The target was LolD, the ATP-binding protein of the lipoprotein-releasing system of Anaerobiospirillum thomasii. Its site combined a hydrophobic loop with surrounding charged residues, many of them basic. All structures and binding effects described here, however plausible, were computed rather than measured.

Target sequence: MEYTLYVKDLSFRRSDVFALHLDSLSLKAGDVVALTGQSGCGKSTLLECIGLLHDSLQAKSFKIKGLDALSLKGASYDSIRRTAFGYMPQTDGLLPFLSVEQNIKVQIDLSHHDKDKEYRHKLQDRAMALCAALDIGHLVAKKAHEMSIGQRQRASFIRSIAHEPALLLIDEPTSALDPVHALELFAIIKEVVQKSSSAAVVVTHDHSSVERYDYDICSYLGIENGICSFAMQERLHV

Starting 75-residue minibinder: MMTSREQAKRVVREALEQPPPLSPQQIGNARLAIRLLRGELRDDDDDDIAKFAAEPPSGEEGREELLEEMREVLA

Co-folded model of the target and the binder:
Amino acid sequence: MEYTLYVKDLSFRRSDVFALHLDSLSLKAGDVVALTGQSGCGKSTLLECIGLLHDSLQAKSFKIKGLDALSLKGASYDSIRRTAFGYMPQTDGLLPFLSVEQNIKVQIDLSHHDKDKEYRHKLQDRAMALCAALDIGHLVAKKAHEMSIGQRQRASFIRSIAHEPALLLIDEPTSALDPVHALELFAIIKEVVQKSSSAAVVVTHDHSSVERYDYDICSYLGIENGICSFAMQERLHV
Amino acid sequence: MMTSREQAKRVVREALEQPPPLSPQQIGNARLAIRLLRGELRDDDDDDIAKFAAEPPSGEEGREELLEEMREVLA
């Protein structure tokens, strides 16, 4: 129906020797896309651009839930960056001196400090239910060092979606996991996002796992004249 | 293992060493770590955590102030 993210001809230039271009990316709620390509091709920089972390972005269209994100200024721009995106970094996605439950609350309060306590409490309750569903409900009072790396990644994922953003930006979520736990996390991301109001972009080099769980693919196409290009891959329906 | 203060120093150090830009999440994390290092945050007090987590980012103008705060709390 309506797109959660709608981007056409996004470009960004960092220097005379590095620029990137994304042909198009259109995501509806529940969509999960893997952003793939060789190491050093600019995948994390593209993720940052999609998350509005860089100035001087240019695009023919860049809409978040129908809003022209690049036309926003001041408080409206700060607000969309705070509320519309959930970021799951490759490592250290949890504040180590806070429990899982506190990390989740921090994200909700950071994003929705202008909402009343009842609204924020409902989000906290939903996130706690998600902790239980993902088999970390018994760990919500624990800090990161008291948890396995797989458990930390599940908690980090839950923190990233807790404020119910339009778009999750997930950077190499499984690089430190063994293959079994990595497959499980790809499945979890797909299943949770599909049932949510969010879409997700997942930076990964694990082609086999994303194919196994039927992720859409946005891939690095190569570099011409210092411009790294990315585009959605067409999927054949059979 | 590591104390909360040692963990907070690591958070601030890593944020300071990251090339810009920092996400709103990273900025919020760094501000909480700074508050803990200054003795202004009790990590066992959910009301304190909520109060400081709700502080709005300063935007681009506040970036230099945040960088200075990070340097100040690192010994």
């Amino acid at each position: 129906m309506e797109y959660t993210l709608y981007v056409k001809d996004l470009s960004f230039r960092r220097s005379d020797v590095f620029a990137l271009h994304l042909d198009s990316l259109s995501l509806k709620a529940g969509d999960v896309v893997a952003l793939t390509g060789q190491s050093g091709c600019g995948k994390s920089t593209l993720l940052e651009c999609i998350g509005l972390l860089h100035d001087s972005l240019q695009a023919k269209s860049f809409k978040i839930k129908g809003l022209d994100a690049l036309s926003l200024k001041g408080a409206s721009y700060d607000s969309i960056r705070r509320t519309a995106f959930g970021y799951m970094p490759q490592t250290d996605g949890l504040l180590p001196f806070l429990s899982v439950e506190q990390n989740i609350k921090v994200q909700i309060d950071l994003s929705h400090h202008d909402k009343d306590k009842e609204y924020r409490h409902k989000l906290q309750d939903r996130a706690m239910a998600l902790c239980a569903a993902l088999d970390i409900g018994h760990l919500v009072a624990k800090k990161a060092h008291e948890m396995s790396i797989g458990q930390r990644q599940r908690a980090s994922f839950i923190r990233s979606i807790a404020h119910e953003p339009a778009l999750l930006l997930i950077d190499e979520p499984t690089s430190a996991l063994d293959p079994v736990h990595a497959l499980e996390l790809f499945a979890i991301i797909k299943e949770v996002v599909q049932k949510s109001s969010s879409a997700a972009v997942v930076v990964t080099h694990d082609h086999s796992s994303v194919e196994r769980y039927d992720y859409d693919i946005c891939s690095y196409l190569g570099i011409e004249n210092g411009i790294c290009s990315f585009a959605m891959q067409e999927r054949l329906h059979v | 293992m590591m104390t909360s203060r040692e963990q907070a120093k690591r958070v601030v150090r890593e944020a300071l060493e990251q090339p810009p830009p920092l996400s709103p999440q990273q900025i919020g994390n760094a501000r909480l770590a700074i508050r803990l290092l200054r003795g202004e945050l009790r990590d066992d007090d959910d009301d304190d955590i909520a109060k400081f987590a709700a502080e709005p980012p300063s935007g681009e103008e506040g970036r230099e102030e945040l960088l200075e705060e990070m340097r100040e709390v690192l010994a």

Below, target residues are marked as LolD's, and all others belong to the binder. Initially, Gln7, Ala8 and Val11 of helix 1 and Leu32, Ala33 and Leu36 of helix 2 covered the loop formed by LolD Leu95, Pro96 and Phe97.

## Variant 1

The variant with glutamate in place of Gln7, valine of Ile49, arginine of Ala53 and glycine of Pro56 was predicted to bind far worse than the starting design. Glu7 lost LolD Phe97, while Val49 and the Asp43 backbone both left LolD Gln102.

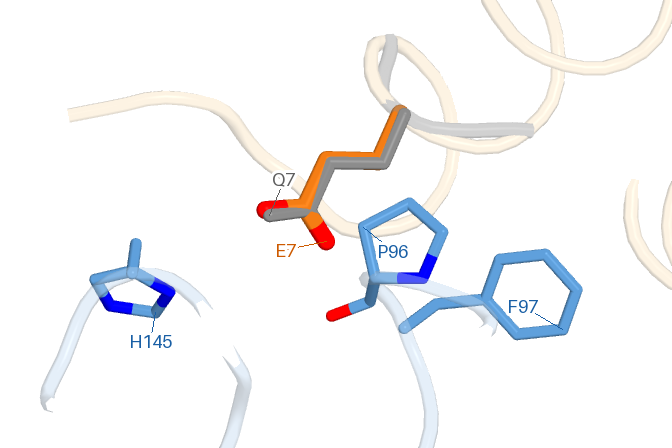
Glutamate (orange) in place of Gln7 (gray), with LolD Pro96 and Phe97 (blue). Here and below, any dashes link polar atoms that lie close in one sampled model; the text follows the consensus of the predictions, so the two can differ.

## Variant 2

With valine in place of Pro21, aspartate of Arg42, glutamate of Ala50 and alanine of Phe52, the modelled interface was far poorer than the current lead's. Glu50 formed salt bridges with LolD Lys105 and Arg120 but approached LolD Asp109, possibly incurring repulsion.

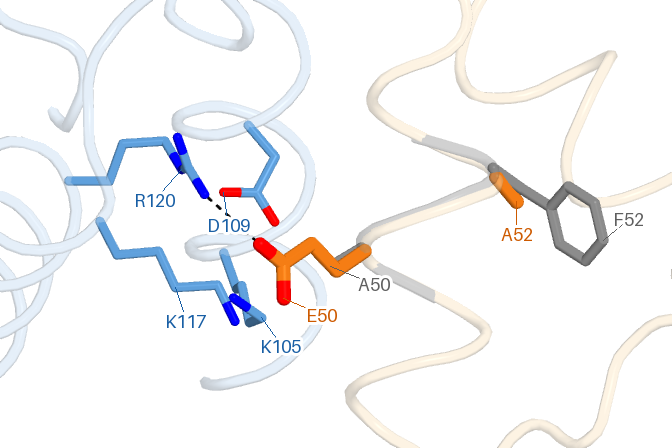
Glutamate in place of Ala50 and alanine of Phe52, with LolD Lys105, Asp109 and Arg120.

## Variant 3

With serine in place of Ala54 and glutamate of Ser58, predicted binding was essentially unaltered, and the current lead stayed. Ser54 met LolD His113 as alanine had, and position 58 still lacked a stable partner.

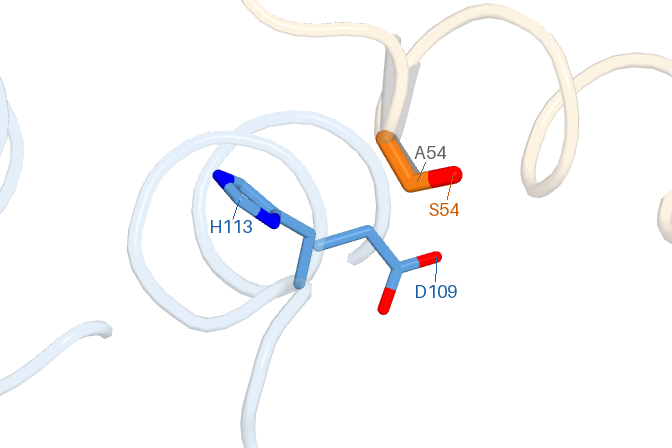
Serine in place of Ala54, with LolD Asp109 and His113.

## Variant 4

Aspartate in place of Asn29, serine of Ala54 and alanine of Glu64 gave a poorer predicted binder. Asp29 turned a hydrogen bond with LolD Arg159 into a salt bridge. However, Asp43 lost LolD Lys143, and Asp46 and Ile49 lost LolD Gln102, perhaps outweighing that gain.

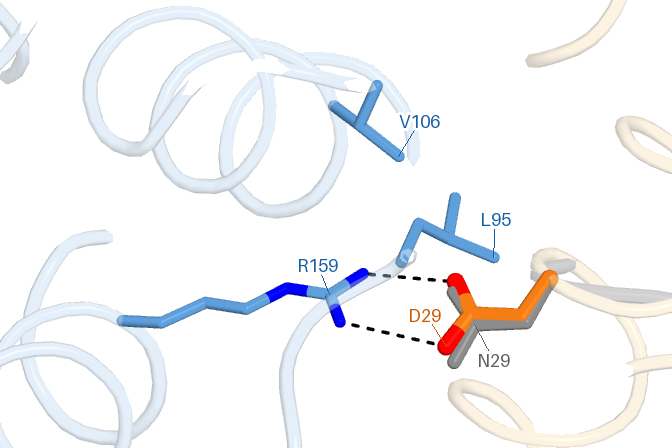
Aspartate in place of Asn29, with LolD Leu95 and Arg159.

## Variant 5

The variant with histidine in place of Gln25 and lysine of Ile49 was predicted to bind much worse. The original residues had rested against LolD Arg159 and Gln102, respectively. The new complex could not be modelled reliably, leaving the cause unclear.

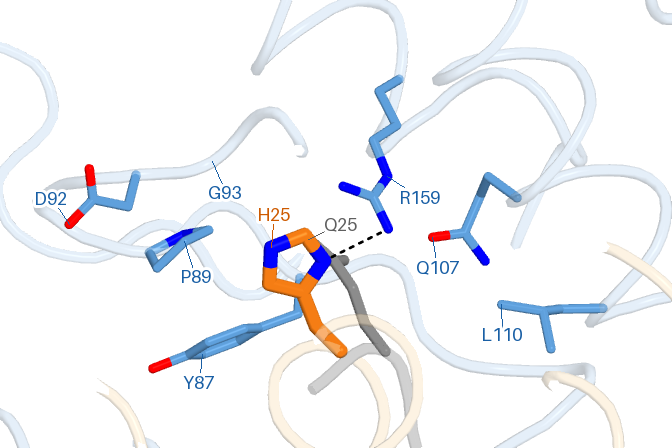
Histidine in place of Gln25, with LolD Gly93 and Arg159.

## Variant 6

With threonine in place of Ser23, glutamate of Asp43, serine of Ala50 and glutamate of Ser58, the modelled interface improved, and all four mutations were carried forward. Thr23 shifted from LolD Leu53 to LolD Tyr87. Where alanine had only grazed the surface, Ser50 hydrogen-bonded to LolD Lys105 and Asp109, and Gln25 gained a bond to the LolD Gly93 backbone. These gains may have offset the salt bridge lost between position 43 and LolD Lys143.

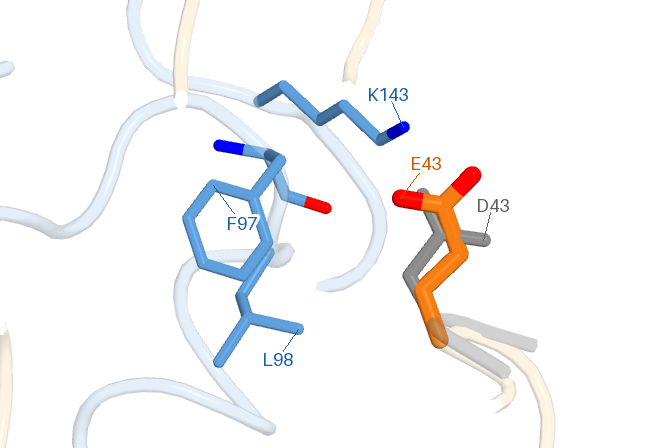
Glutamate in place of Asp43, with LolD Leu98 and Lys143.

## Variant 7

With histidine in place of Gln7, tyrosine of Gln25 and aspartate of Glu43, predicted binding fell sharply. Tyr25 added packing against LolD Pro89, but His7 lost LolD Phe97 and Thr23 left LolD Tyr87, possibly displaced by the bulky new ring.

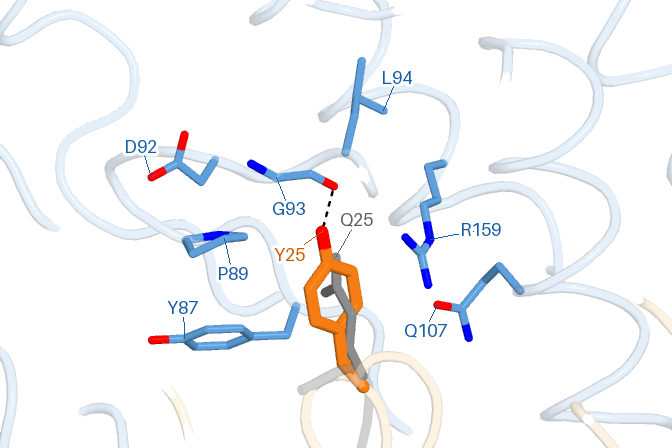
Tyrosine in place of Gln25, with LolD Pro89, Gly93 and Arg159.

## Variant 8

Aspartate in place of both Pro20 and Asn29, with serine in place of Ala54, gave a better predicted binder, which became the current lead. Asp20 reached LolD Arg14, despite nearby LolD Glu48, and Asp29 paired with LolD Arg159. Asp29 and Ser54 had also appeared in variant 4, so the different result may reflect Asp20, the retained Glu64 or the changed background.

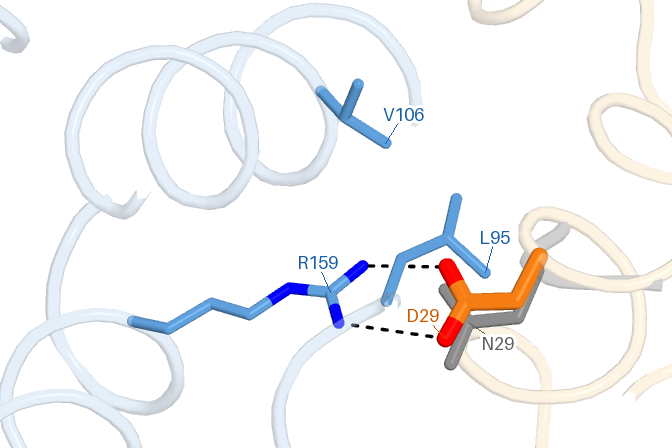
Aspartate in place of Asn29, with LolD Leu95, Val106 and Arg159.

## Variant 9

The variant with leucine in place of Glu14 and arginine of Gln25 was predicted to bind worse. Leu14 removed a negative charge near LolD Asp92. Arg25 added a hydrogen bond to the LolD Tyr87 backbone but sat beside LolD Arg159, probably trading one repulsion for another.

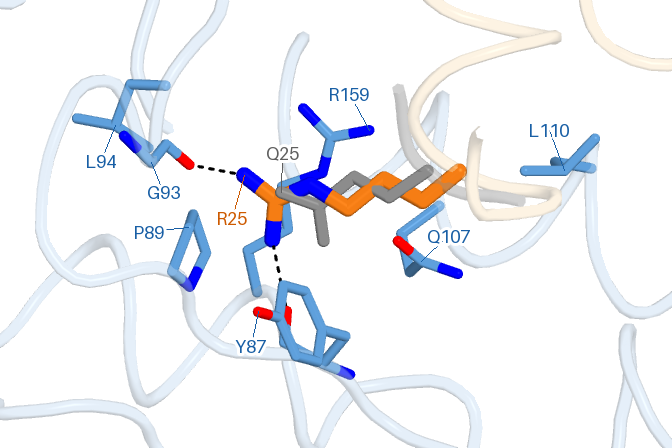
Arginine in place of Gln25, with LolD Tyr87 and Arg159.

## Variant 10

With aspartate in place of Ser4, proline of Asp20, methionine of Pro21 and glutamate of Ser50, the modelled interface was far worse. Salt bridges formed with LolD Lys143 and Arg120, but Pro20 gave up LolD Arg14 and Glu43 lost LolD Lys143. Glu50 replaced a hydrogen bond to LolD Asp109 with a presumably repulsive contact.

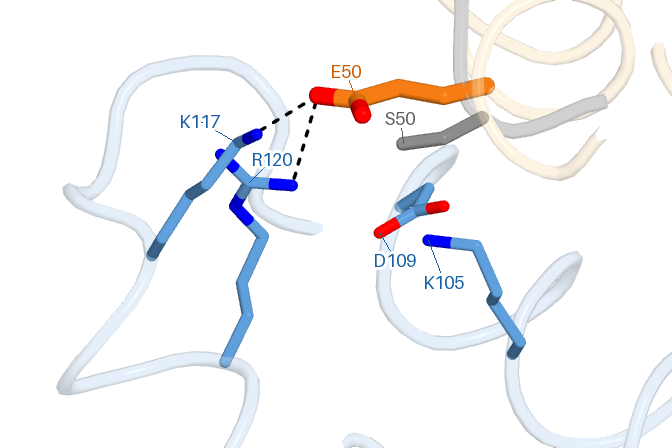
Glutamate in place of Ser50, with LolD Asp109 and Arg120.

## Variant 11

With tryptophan in place of both Ala8 and Pro56, and glutamate in place of Gln25, predicted binding was greatly reduced. Despite its complementary charge, Glu25 left LolD Arg159 for LolD Gln107. Trp8 stayed on LolD Phe97 while Leu32 and Ala33 lost their contacts with that loop, suggesting crowding.

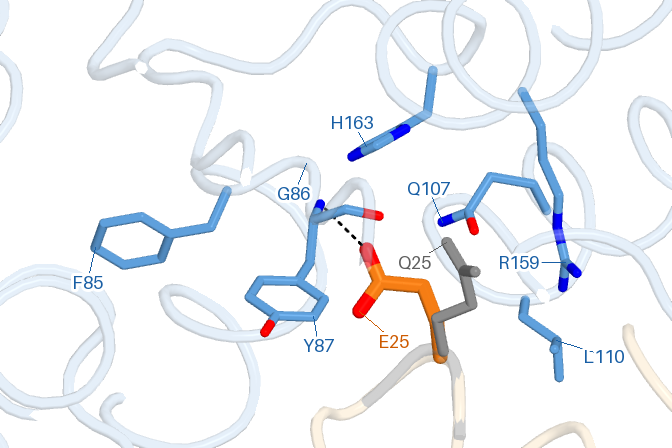
Glutamate in place of Gln25, with LolD Tyr87, Gln107 and Arg159.

## Variant 12

Histidine in place of Ala8, serine of Glu14, leucine of Pro21 and lysine of Ile49 gave a far poorer predicted binder. Leu21 only brushed LolD Leu53 and His54, where proline had packed, and Asp20 lost its salt bridge. Lys49 abandoned LolD Leu98, an unlikely partner for a charged side chain.

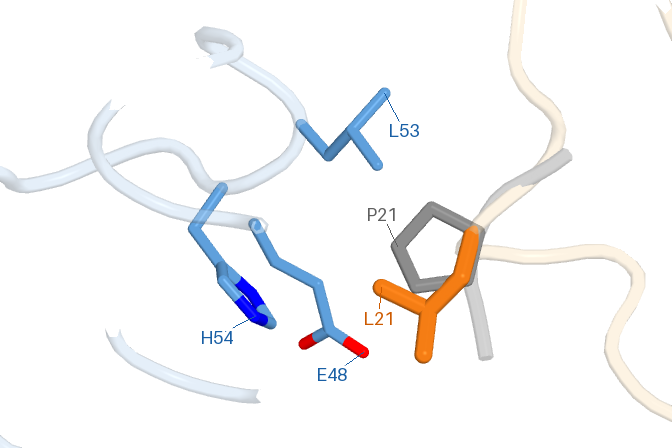
Leucine in place of Pro21, with LolD Leu53 and His54.

## Variant 13

The variant with tyrosine in place of Ala33, valine of Leu36 and threonine of Glu43 was predicted to bind far worse. Tyr33 spread across the hydrophobic loop, apparently displacing Ala8 and Val11. Neutral Thr43 could not keep the salt bridge with LolD Lys143.

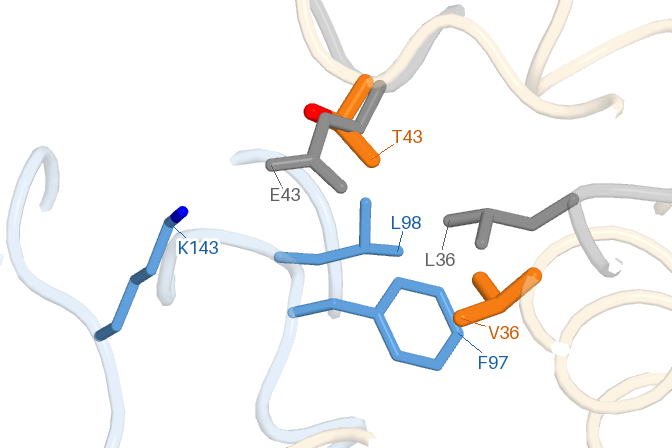
Threonine in place of Glu43 and valine of Leu36, with LolD Phe97, Leu98 and Lys143.

## Variant 14

With tyrosine in place of Arg10 and phenylalanine of Leu32, the modelled interface was much poorer. Tyr10 hydrogen-bonded to LolD Asp92, and Phe32 extended onto LolD Phe97 and Leu98. Yet Ile49 lost LolD Leu98, perhaps excluded by the ring, and Gln25 lost its hydrogen bond.

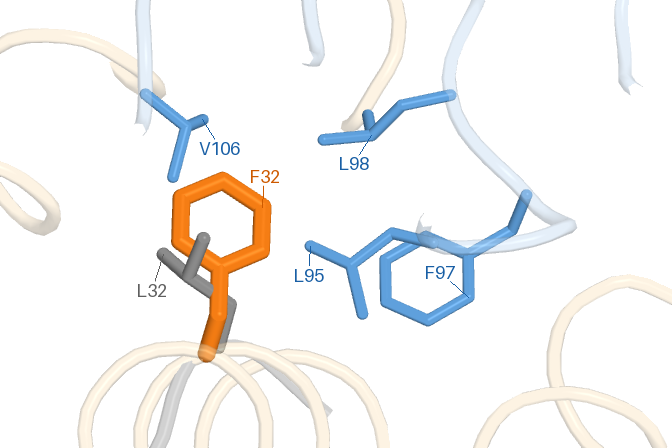
Phenylalanine in place of Leu32, with LolD Leu95, Phe97 and Leu98.

## Variant 15

With methionine in place of Leu32, leucine of Ala33 and histidine of Pro56, predicted binding dropped steeply. Met32 and Leu33 touched more of the hydrophobic loop, but Val11 lost LolD Leu95, again suggesting little spare room.

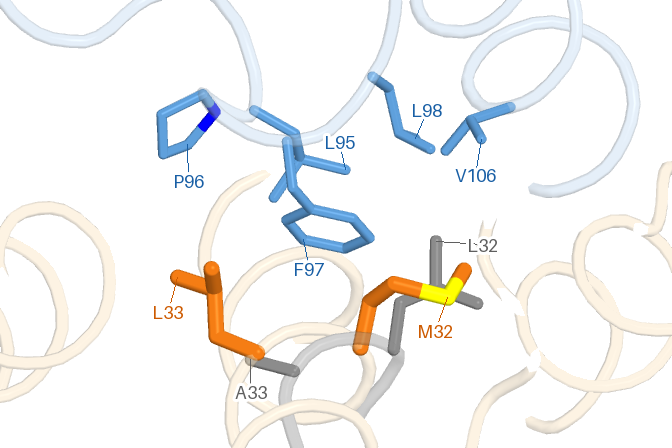
Methionine in place of Leu32 and leucine of Ala33, with LolD Leu95, Pro96 and Phe97.

## Variant 16

Threonine in place of Ile49 and phenylalanine of Glu58 gave a much poorer predicted binder. Thr49 exchanged packing against LolD Leu98 for hydrogen bonds with LolD Asp109, and Phe58 met LolD Arg81. Neighbouring contacts rearranged and Asp46 lost LolD Gln102, suggesting that isoleucine had held helix 3 in position.

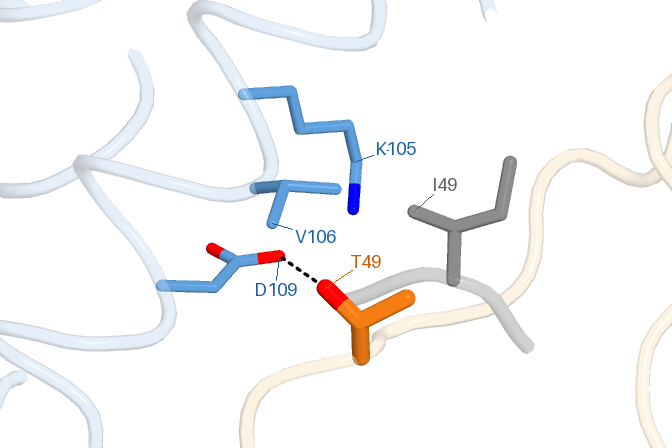
Threonine in place of Ile49, with LolD Lys105 and Asp109 and the old binder overlaid on the new pose.

## Variant 17

With tyrosine in place of Leu16 and histidine of Arg31, predicted binding was enhanced, and both mutations were kept. Neither position held a stable target contact before or after, so any effect was presumably indirect. Elsewhere, Glu58 gained a salt bridge with LolD Arg82, while Gln25 lost its bond to LolD Gly93.

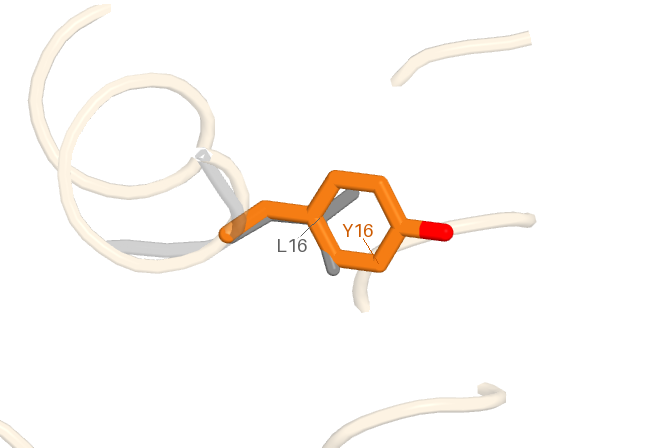
Tyrosine in place of Leu16, with no LolD residue close enough to show.

## What the predictions favored

Variant 17 was the best design overall and was predicted to bind far better than the start. It carried Tyr16, Asp20, Thr23, Asp29, His31, Glu43, Ser50, Ser54 and Glu58.

Final sequence: MMTSREQAKRVVREAYEQPDPLTPQQIGDAHLAIRLLRGELREDDDDDISKFASEPPEGEEGREELLEEMREVLA

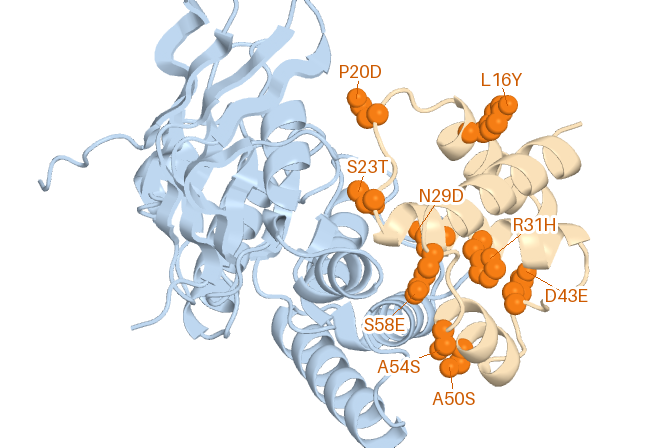
The final complex, with LolD pale blue, the binder pale orange and mutated side chains as orange spheres.

Because mutations came in groups, preferences at single positions remained inferences. The predictions favored compact packing around LolD Leu95 to Leu98: alanine at 8 and 33, aliphatic side chains at 11, 32, 36 and 49, and glutamine at 7. Pro21, Thr23 and Pro24 supplied further packing. Around this core, acidic residues at 20, 29, 43 and 58 paired with LolD Arg14, Arg159, Lys143 and Arg82, respectively, while small, neutral Ser50 suited LolD Asp109.

The predictions argued against extra bulk at 8, 32 or 33, glutamate at 50, and every tested replacement of Gln7, Pro21, Gln25, Ile49 or Pro56. Overall, they favored keeping the hydrophobic core intact and adding complementary polar contacts at its rim.